Editing a minibinder against a Sphaerisporangium sigma factor

The target is a Sigma-E family RNA polymerase sigma-70 factor from Sphaerisporangium: MSEGFAEYAAARYERLCRIGYLLSHNWMTAEDLTQTALVRAWGAWHRIDGDPDPYVYRIIINTYTSWSRRHWRNEIPQEVMPERAEPSDFSQRIADSDVIWAALRGLAPRQRAVVVLYYFEELTLQQIAHTLDCSLGTVKSQMSRALKRLRVNPALEAMKVKVAP

The starting binder has 78 residues: NDEEEEDRATSKRLARLAADALFRYMRARRRGSGDIEEKKRAAIAAIRSRIDEVLGLPNFDDVALFFMQLALQRVQSL

Computed backbone of the complex, before any changes:
């Protein structure tokens, strides 16, 4: 049973860290999330039936969500939150900011996870539902809310004008 | 409609490929690989090629394109 785990971990480490990075915008955090998930997968290896990816992804996302819930629940001054999104400032801070993270930062943690799995891991909405252990309807609702928030992002609007035929 | 769904699926795949190019370049930077400027140019070219492909789709996914453009900007800023 421990046979195969080392091969899985080696083959997936970079991919798992990418998921963690897209959630957290911190490579050390991404590695911590990945290591946590792999340790749990190692302990459960003989019980994992079939593809380990849903199990491992779920741990990464649930661990991240738990860490973010504590941060997310901290009171943030209202003048810093939603209406403080200054699109021109966002666009002008390209030099040192991770612009992908800035777009994802506006999403609640579960919505961010749905977008990350969909756009960067090529999972179907059904596969995302399986991974997150929730209904397809819940995933569709989370995706719809995430897309609405992304589509009002002024950077996306400006991009559509520049690249439209 | 089937053609719209196919274009959206293709957009998603192209966005994944653009992200792969970004992360490959980031990995090369973290490891201190040689020829980092050539690797930067290669990553930019790869992402631009995928953006051109998605723009050729009648029904492309605009959010996928948005993330591909952000991936390009991230490579350029590194």
């Amino acid at each position: 049973m421990s046979e195969g785990f080392a091969e899985y971990a080696a083959a997936r480490y970079e991919r798992l860290c990418r998921i963690g990075y897209l959630l957290s915008h911190n490579w050390m955090t991404a590695e911590d999330l990945t290591q946590t998930a792999l340790v749990r997968a190692w302990g459960a290896w003989h019980r994992i039936d079939g593809d380990p990816d849903p199990y491992v992804y779920r741990i990464i996302i649930n661990t991240y969500t738990s860490w973010s819930r504590r941060h997310w629940r901290n009171e943030i001054p209202q003048e810093v939150m939603p209406e403080r999104a200054e699109p021109s400032d966002f666009s002008q801070r390209i030099a040192d900011s991770d612009v992908i993270w800035a777009a994802l930062r506006g999403l609640a943690p579960r919505q961010r996870a749905v977008v990350v799995l969909y756009y960067f891991e090529e999972l179907t909405l059904q596969q995302i539902a399986h991974t997150l252990d929730c209904s397809l309807g819940t995933v569709k609702s989370q995706m719809s809310r995430a897309l609405k928030r992304l589509r009002v992002n002024p950077a996306l609007e400006a991009m559509k004008v520049k690249v439209a035929p | 409609n089937d053609e719209e769904e196919e274009d959206r699926a293709t957009s998603k795949r192209l966005a994944r490929l653009a992200a792969d190019a970004l992360f490959r370049y980031m990995r090369a930077r973290r490891r201190g690989s040689g020829d980092i400027e050539e690797k930067k140019r290669a990553a930019i070219a790869a992402i631009r090629s995928r953006i051109d492909e998605v723009l050729g789709l009648p029904n492309f996914d605009d959010v996928a394109l948005f993330f591909m453009q952000l991936a390009l900007q991230r490579v350029q800023s590194l």

The mostly helical target site combines a nonpolar surface around V99, F120, L150 and M159 with a patch around R18, Y21 and W27. The binder meets it chiefly through helices 1 and 3. All structures and outcomes here come from computation, not measurement. Each variant is compared with the baseline, the best design so far. Edited residues always belong to the binder.

We begin with R13T+F66A. R13 rests against target E122, and F66 against target A103, A155, L156 and M159. Under these edits, predicted affinity moves upward. T13 hydrogen-bonds to E122, A66 keeps L156, and binder L70 now reaches M159. Removing the ring may let helix 3 settle better, though either edit could be responsible. Both enter the baseline.

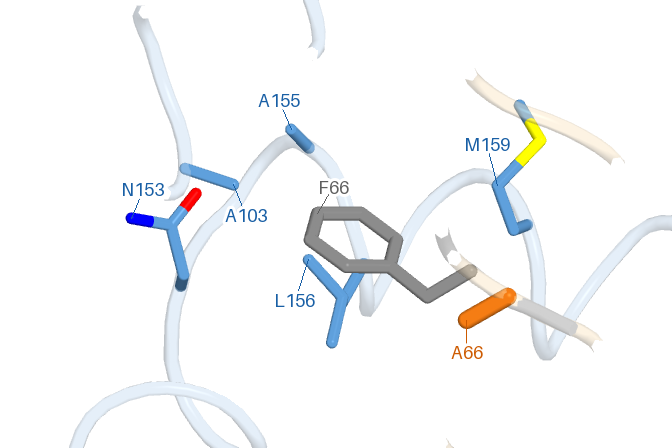
F66A near target A103, A155, L156 and M159, with the old side chain gray, the new one orange and target residues blue. The close-ups each come from a single predicted structure, whose polar contacts are dashed; the text goes by what most predictions agree on, which may be fewer bonds.

Next is F23I+L70I. F23 lies against target R18, Y21, L22 and W27, and L70 against target V99, I100 and M159. For this pair, predicted binding is much lower. The pose shifts, I23 loses L22, and I70 gives up V99 and M159 while gaining L104. Both replacements are nonpolar, so shape probably matters.

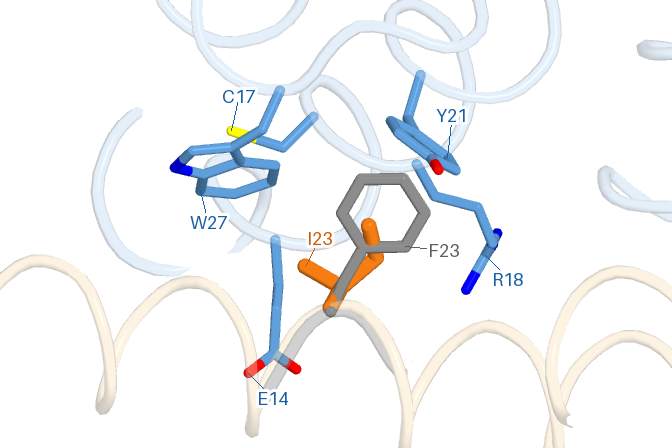
F23I near target R18, Y21 and W27, with the old binder laid onto the new pose.

R16D+M26K+F67N+L70E changes R16, salt-bridged to target E122, and M26, beside target Y21 and W27. It also replaces L70 and F67, whose ring sits among target L104, V115, Y119, F120 and L150. Computed against the baseline, the outcome is strongly negative for binding. No reliable pose emerges. Placing an acid near E122 and polar groups against nonpolar surface are both plausible costs.

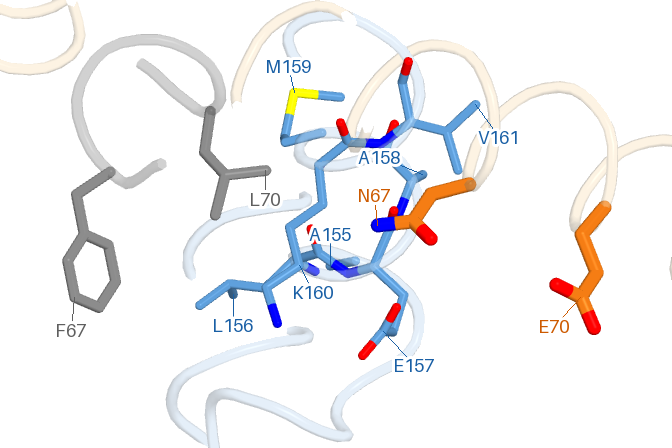
F67N+L70E near target A155, L156 and M159, with the variant laid onto the earlier design's pose.

In K12R+A64L, the original K12 touches target Y118 and E122 and hydrogen-bonds to the L123 backbone, while A64 touches target Y119. This variant's predicted binding parallels the baseline's. R12 trades the backbone bond for contact with T124, and L64 still meets Y119. The extra bulk seems tolerated but unrewarded, and neither edit is kept.

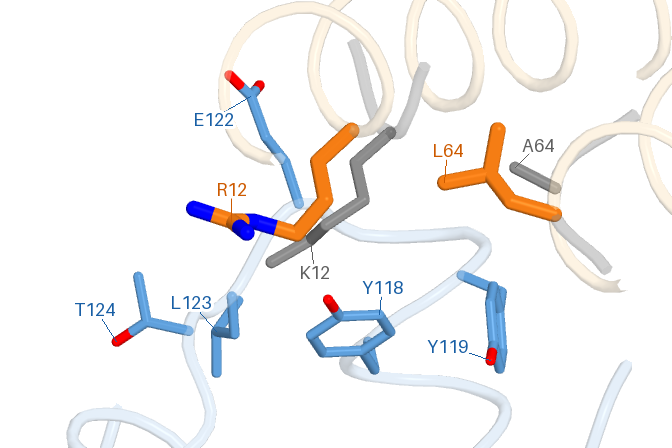
K12R+A64L near target Y118, Y119, E122 and T124.

D61Y+A71L alters D61, a loop residue hydrogen-bonded to target Y119, and A71, which grazes target I100. With these edits, modelled affinity drops sharply. The binder cannot be placed with confidence, so the cause is uncertain. Losing the aspartate's bond or crowding either position could account for it.

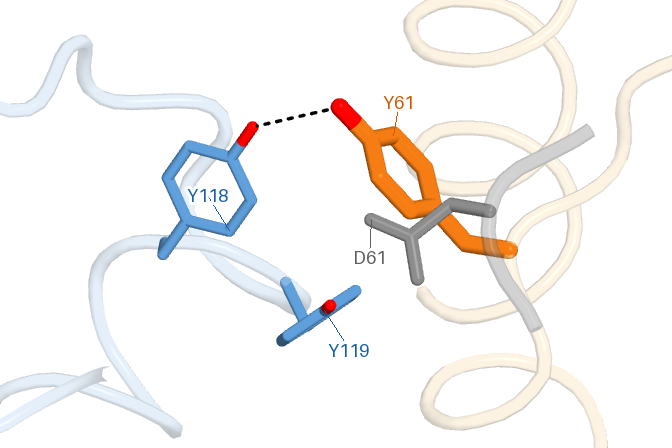
D61Y near target Y118 and Y119.

K12R+L70F revisits K12, beside target Y118 and E122, and L70, beside target V99, I100 and M159. Here, predicted binding is lower. R12 hydrogen-bonds to Y118 but leaves E122, while F70 keeps the leucine's partners and adds A155. Since K12R appeared in a neutral variant, the ring's bulk is the likelier cause, though it is not tested alone.

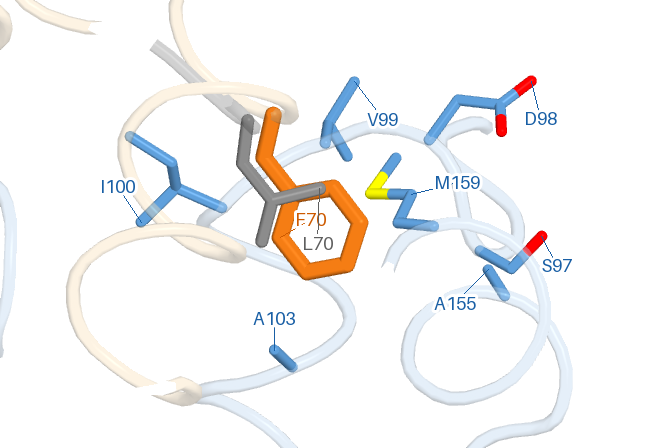
L70F near target V99, I100, A155 and M159.

Now consider A19G+V63I+Q69R+R74K. On the target, A19 touches F120, V63 touches Y119 and L147, Q69 touches M159 and V163, and R74 forms a salt bridge with D98. Relative to the baseline, the computed outcome is positive for binding. I63 extends to L150, R151 and L156, and R69 hydrogen-bonds to the backbone of M159, V161 and K162. K74 keeps the salt bridge, while G19 loses F120. Fuller packing and arginine's reach toward backbone carbonyls are plausible reasons, although no edit is isolated. All four are carried forward.

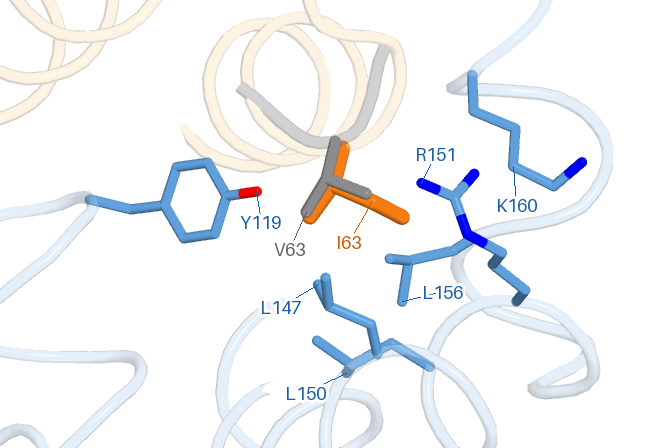
V63I near target Y119, L147, L150, R151 and L156.

A15L+L70R replaces A15, which brushes target Y119, and L70, now against target V99, L156 and M159. The variant is predicted to underperform the baseline by a wide margin. L15 meets Y119 and F120, and R70 hydrogen-bonds to the A155 backbone, but binder K12 loses E122 and L123. The new contacts may not repay disturbing helix 1 and putting a charge on nonpolar surface.

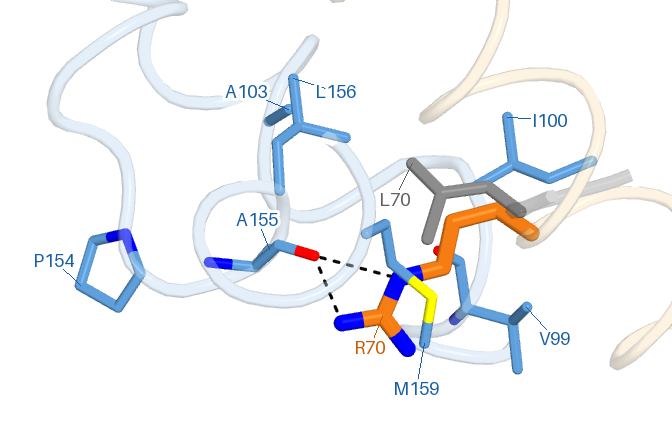
L70R near target V99, I100, A155 and M159.

In R8Q+D52S+D62E+K74Q, R8 and D52 start without lasting target contacts, while D62 and K74 form salt bridges with target R151 and D98, respectively. Under these edits, expected affinity falls steeply. The pose shifts and both bridges vanish, a likely source of the loss. E62 retains its charge, suggesting that side-chain length matters too.

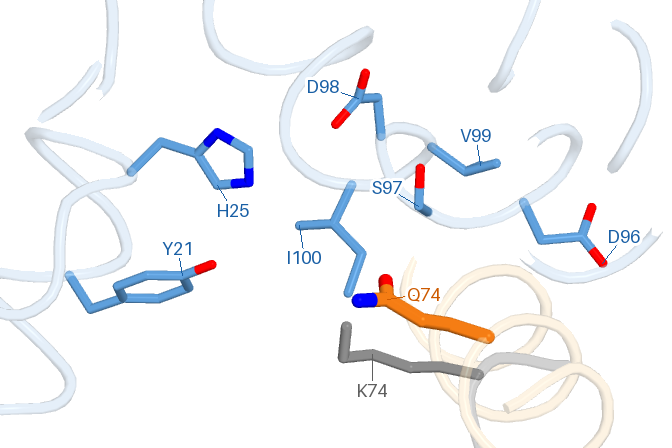
K74Q near target D96, S97, D98 and I100.

T13H+L55Y+L70R+Q73L changes T13, hydrogen-bonded to target E122, and L55, whose backbone bonds to target K162. L70 and Q73 both touch target V99. For this set, computed binding is far lower. In a shifted pose, H13 holds E122, but Y55 loses K162, R70 turns to target H25, and L73 has no regular partner. Arginine again appears poorly suited to the leucine's nonpolar site.

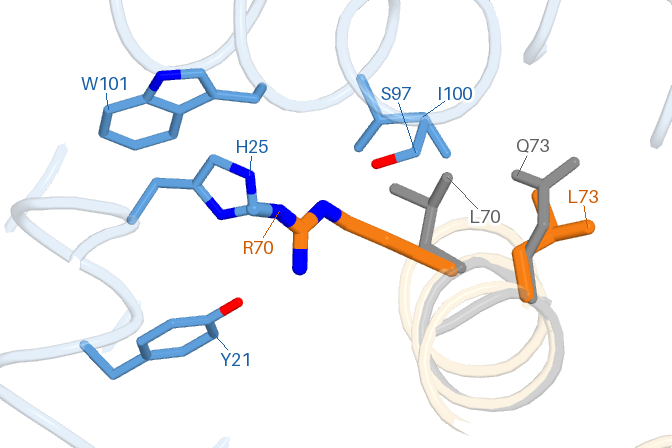
L70R+Q73L near target H25, S97 and I100, with the old binder laid onto the new pose.

R27Y+I63L+A66V+F67H alters R27, beside target E14, and the neighbors I63, A66 and F67, which together cover target Y119, F120, L150 and L156. Set against the baseline, the computed result is heavily negative for binding. The prediction yields no trustworthy arrangement. A smaller, more polar ring at 67 is one suspect among several.

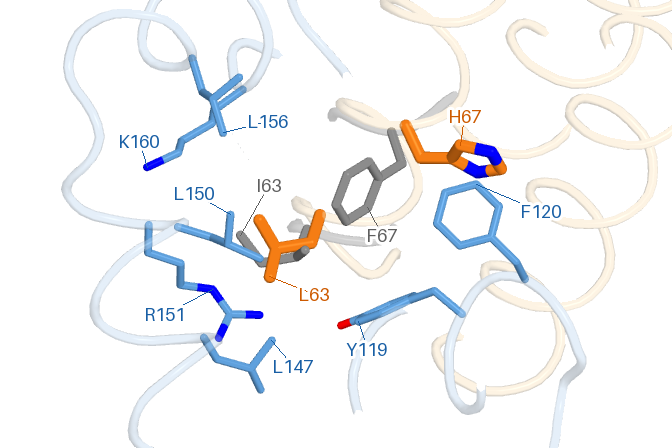
I63L+F67H near target Y119, F120, L147 and L150.

M26N+R30H edits the far end of helix 1, where M26 touches target Y21 and R30 touches target W27. This variant's modelled binding falls far short of the baseline's. H30 keeps W27, but N26 only skims Y21 and W27, and binder F23 loses Y21 and L22. Methionine's long nonpolar chain may help seat this whole patch.

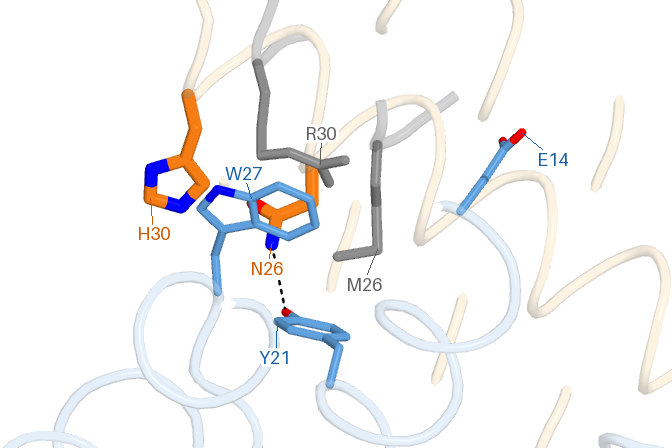
M26N+R30H near target E14, Y21 and W27.

A64N+F67Y changes A64, against target Y119, and F67, in its pocket between target L104 and F120. With this pair, predicted affinity moves sharply downward. The binder adopts a different pose, with N64 disengaged and Y67 against target R18. The pocket may not accept even an added hydroxyl, though N64 could also contribute.

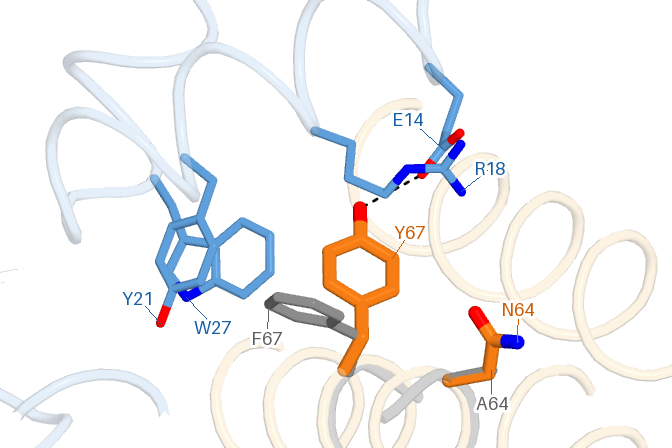
A64N+F67Y near target R18, Y21 and W27, with the old binder laid onto the new pose.

T13R+D20E restores the starting arginine where T13 hydrogen-bonds to target E122, and lengthens D20, salt-bridged to target R18. For these edits, predicted binding is about steady. R13 touches E122 without the hydrogen bond, and E20 merely grazes target R15 and R18. Neither bond seems essential, which hints that F66A mattered more in the first variant. The baseline stays.

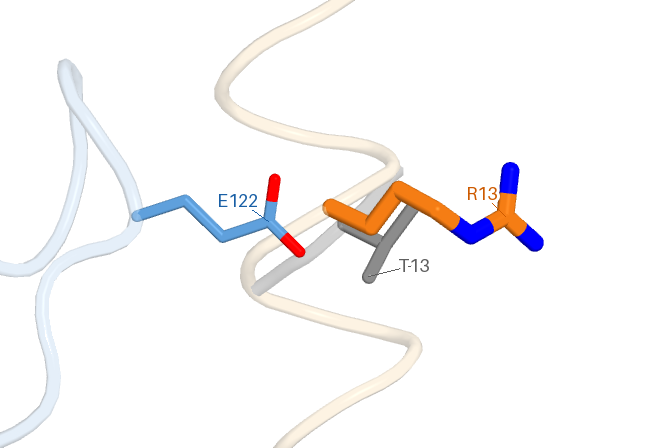
T13R near target E122.

A15V+I63L+A66L+L70E changes A15, lightly touching target Y119, along with I63, A66 and L70, which all meet target L156. In comparison with the baseline, the computed outcome is markedly negative for binding. V15 gains F120 and L66 keeps L156, but L63 loses L150 and L156, and E70 touches only I100. Poorer coverage of the nonpolar surface is a likely explanation.

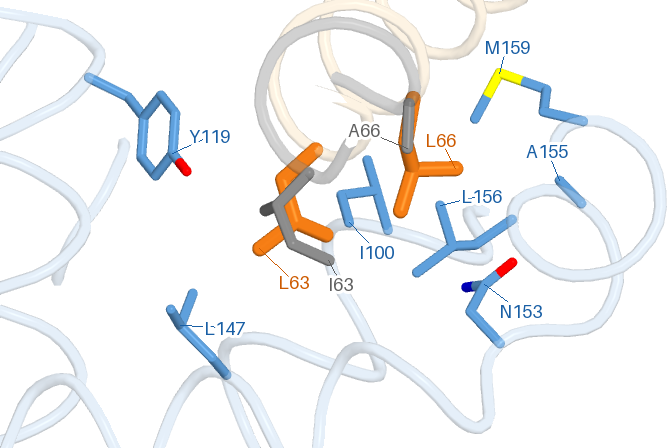
I63L+A66L near target Y119, L147, L156 and M159.

A15M+F23V replaces A15, at the edge of target Y119, and F23, spread across target R18, Y21, L22 and W27. In prediction, the variant binds far less well than the baseline. M15 reaches Y119 and F120, but binder K12 loses its bond to L123, and V23 loses Y21 and L22. As with isoleucine, a branched chain seems a poor substitute for the flat ring.

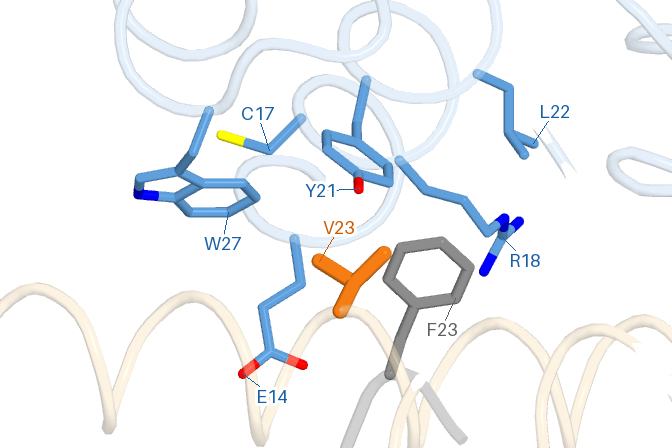
F23V near target R18, Y21, L22 and W27.

G19S+F67G changes G19, which skims target R18, and F67, enclosed by target L104, V115, Y119, F120 and L150. Under these edits, expected affinity declines greatly. S19 touches F120, but G67 makes no lasting contact. Glycine presumably leaves the pocket empty and may also loosen helix 3.

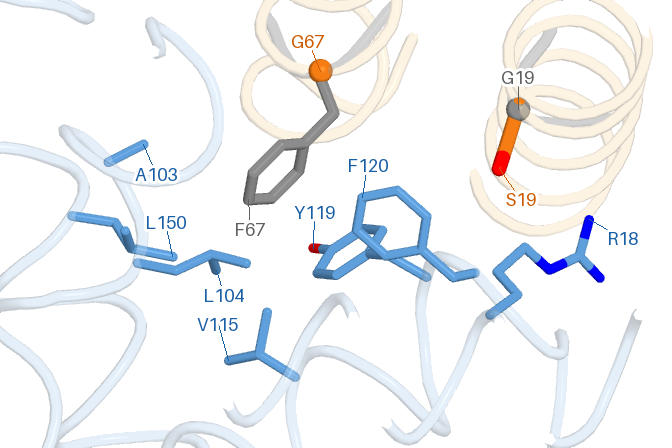
G19S+F67G near target R18, L104, Y119, F120 and L150.

The best design is R13T+A19G+V63I+F66A+Q69R+R74K, which has a confidently modelled interface and is predicted to bind far better than the start: NDEEEEDRATSKTLARLAGDALFRYMRARRRGSGDIEEKKRAAIAAIRSRIDEVLGLPNFDDIALAFMRLALQKVQSL

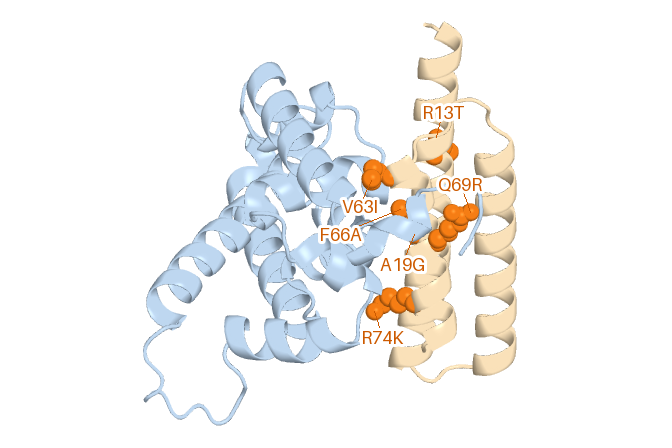
The final complex, with the target pale blue, the binder pale orange and side chains that differ from the start as orange spheres.

The predictions favor a closely fitted nonpolar face on binder helix 3: phenylalanine at 67 for the target pocket around F120, isoleucine at 63, a small alanine at 66 and leucine at 70. On helix 1, they favor F23 and M26 against target Y21. Around this core, the preferred binder has D61 bonded to target Y119, D62 and K74 paired with target R151 and D98, and R69 reaching the target backbone near M159. Binder positions 12, 13, 20 and 64 appear more forgiving.

The predictions argue against polar or charged groups at binder positions 67 and 70, smaller branched chains at 23, and added bulk at 15, even when new contacts form. Because the edits always come in groups, these preferences are inferred, and are firmest at 67 and 70, where every replacement appears in a variant with weaker predicted binding.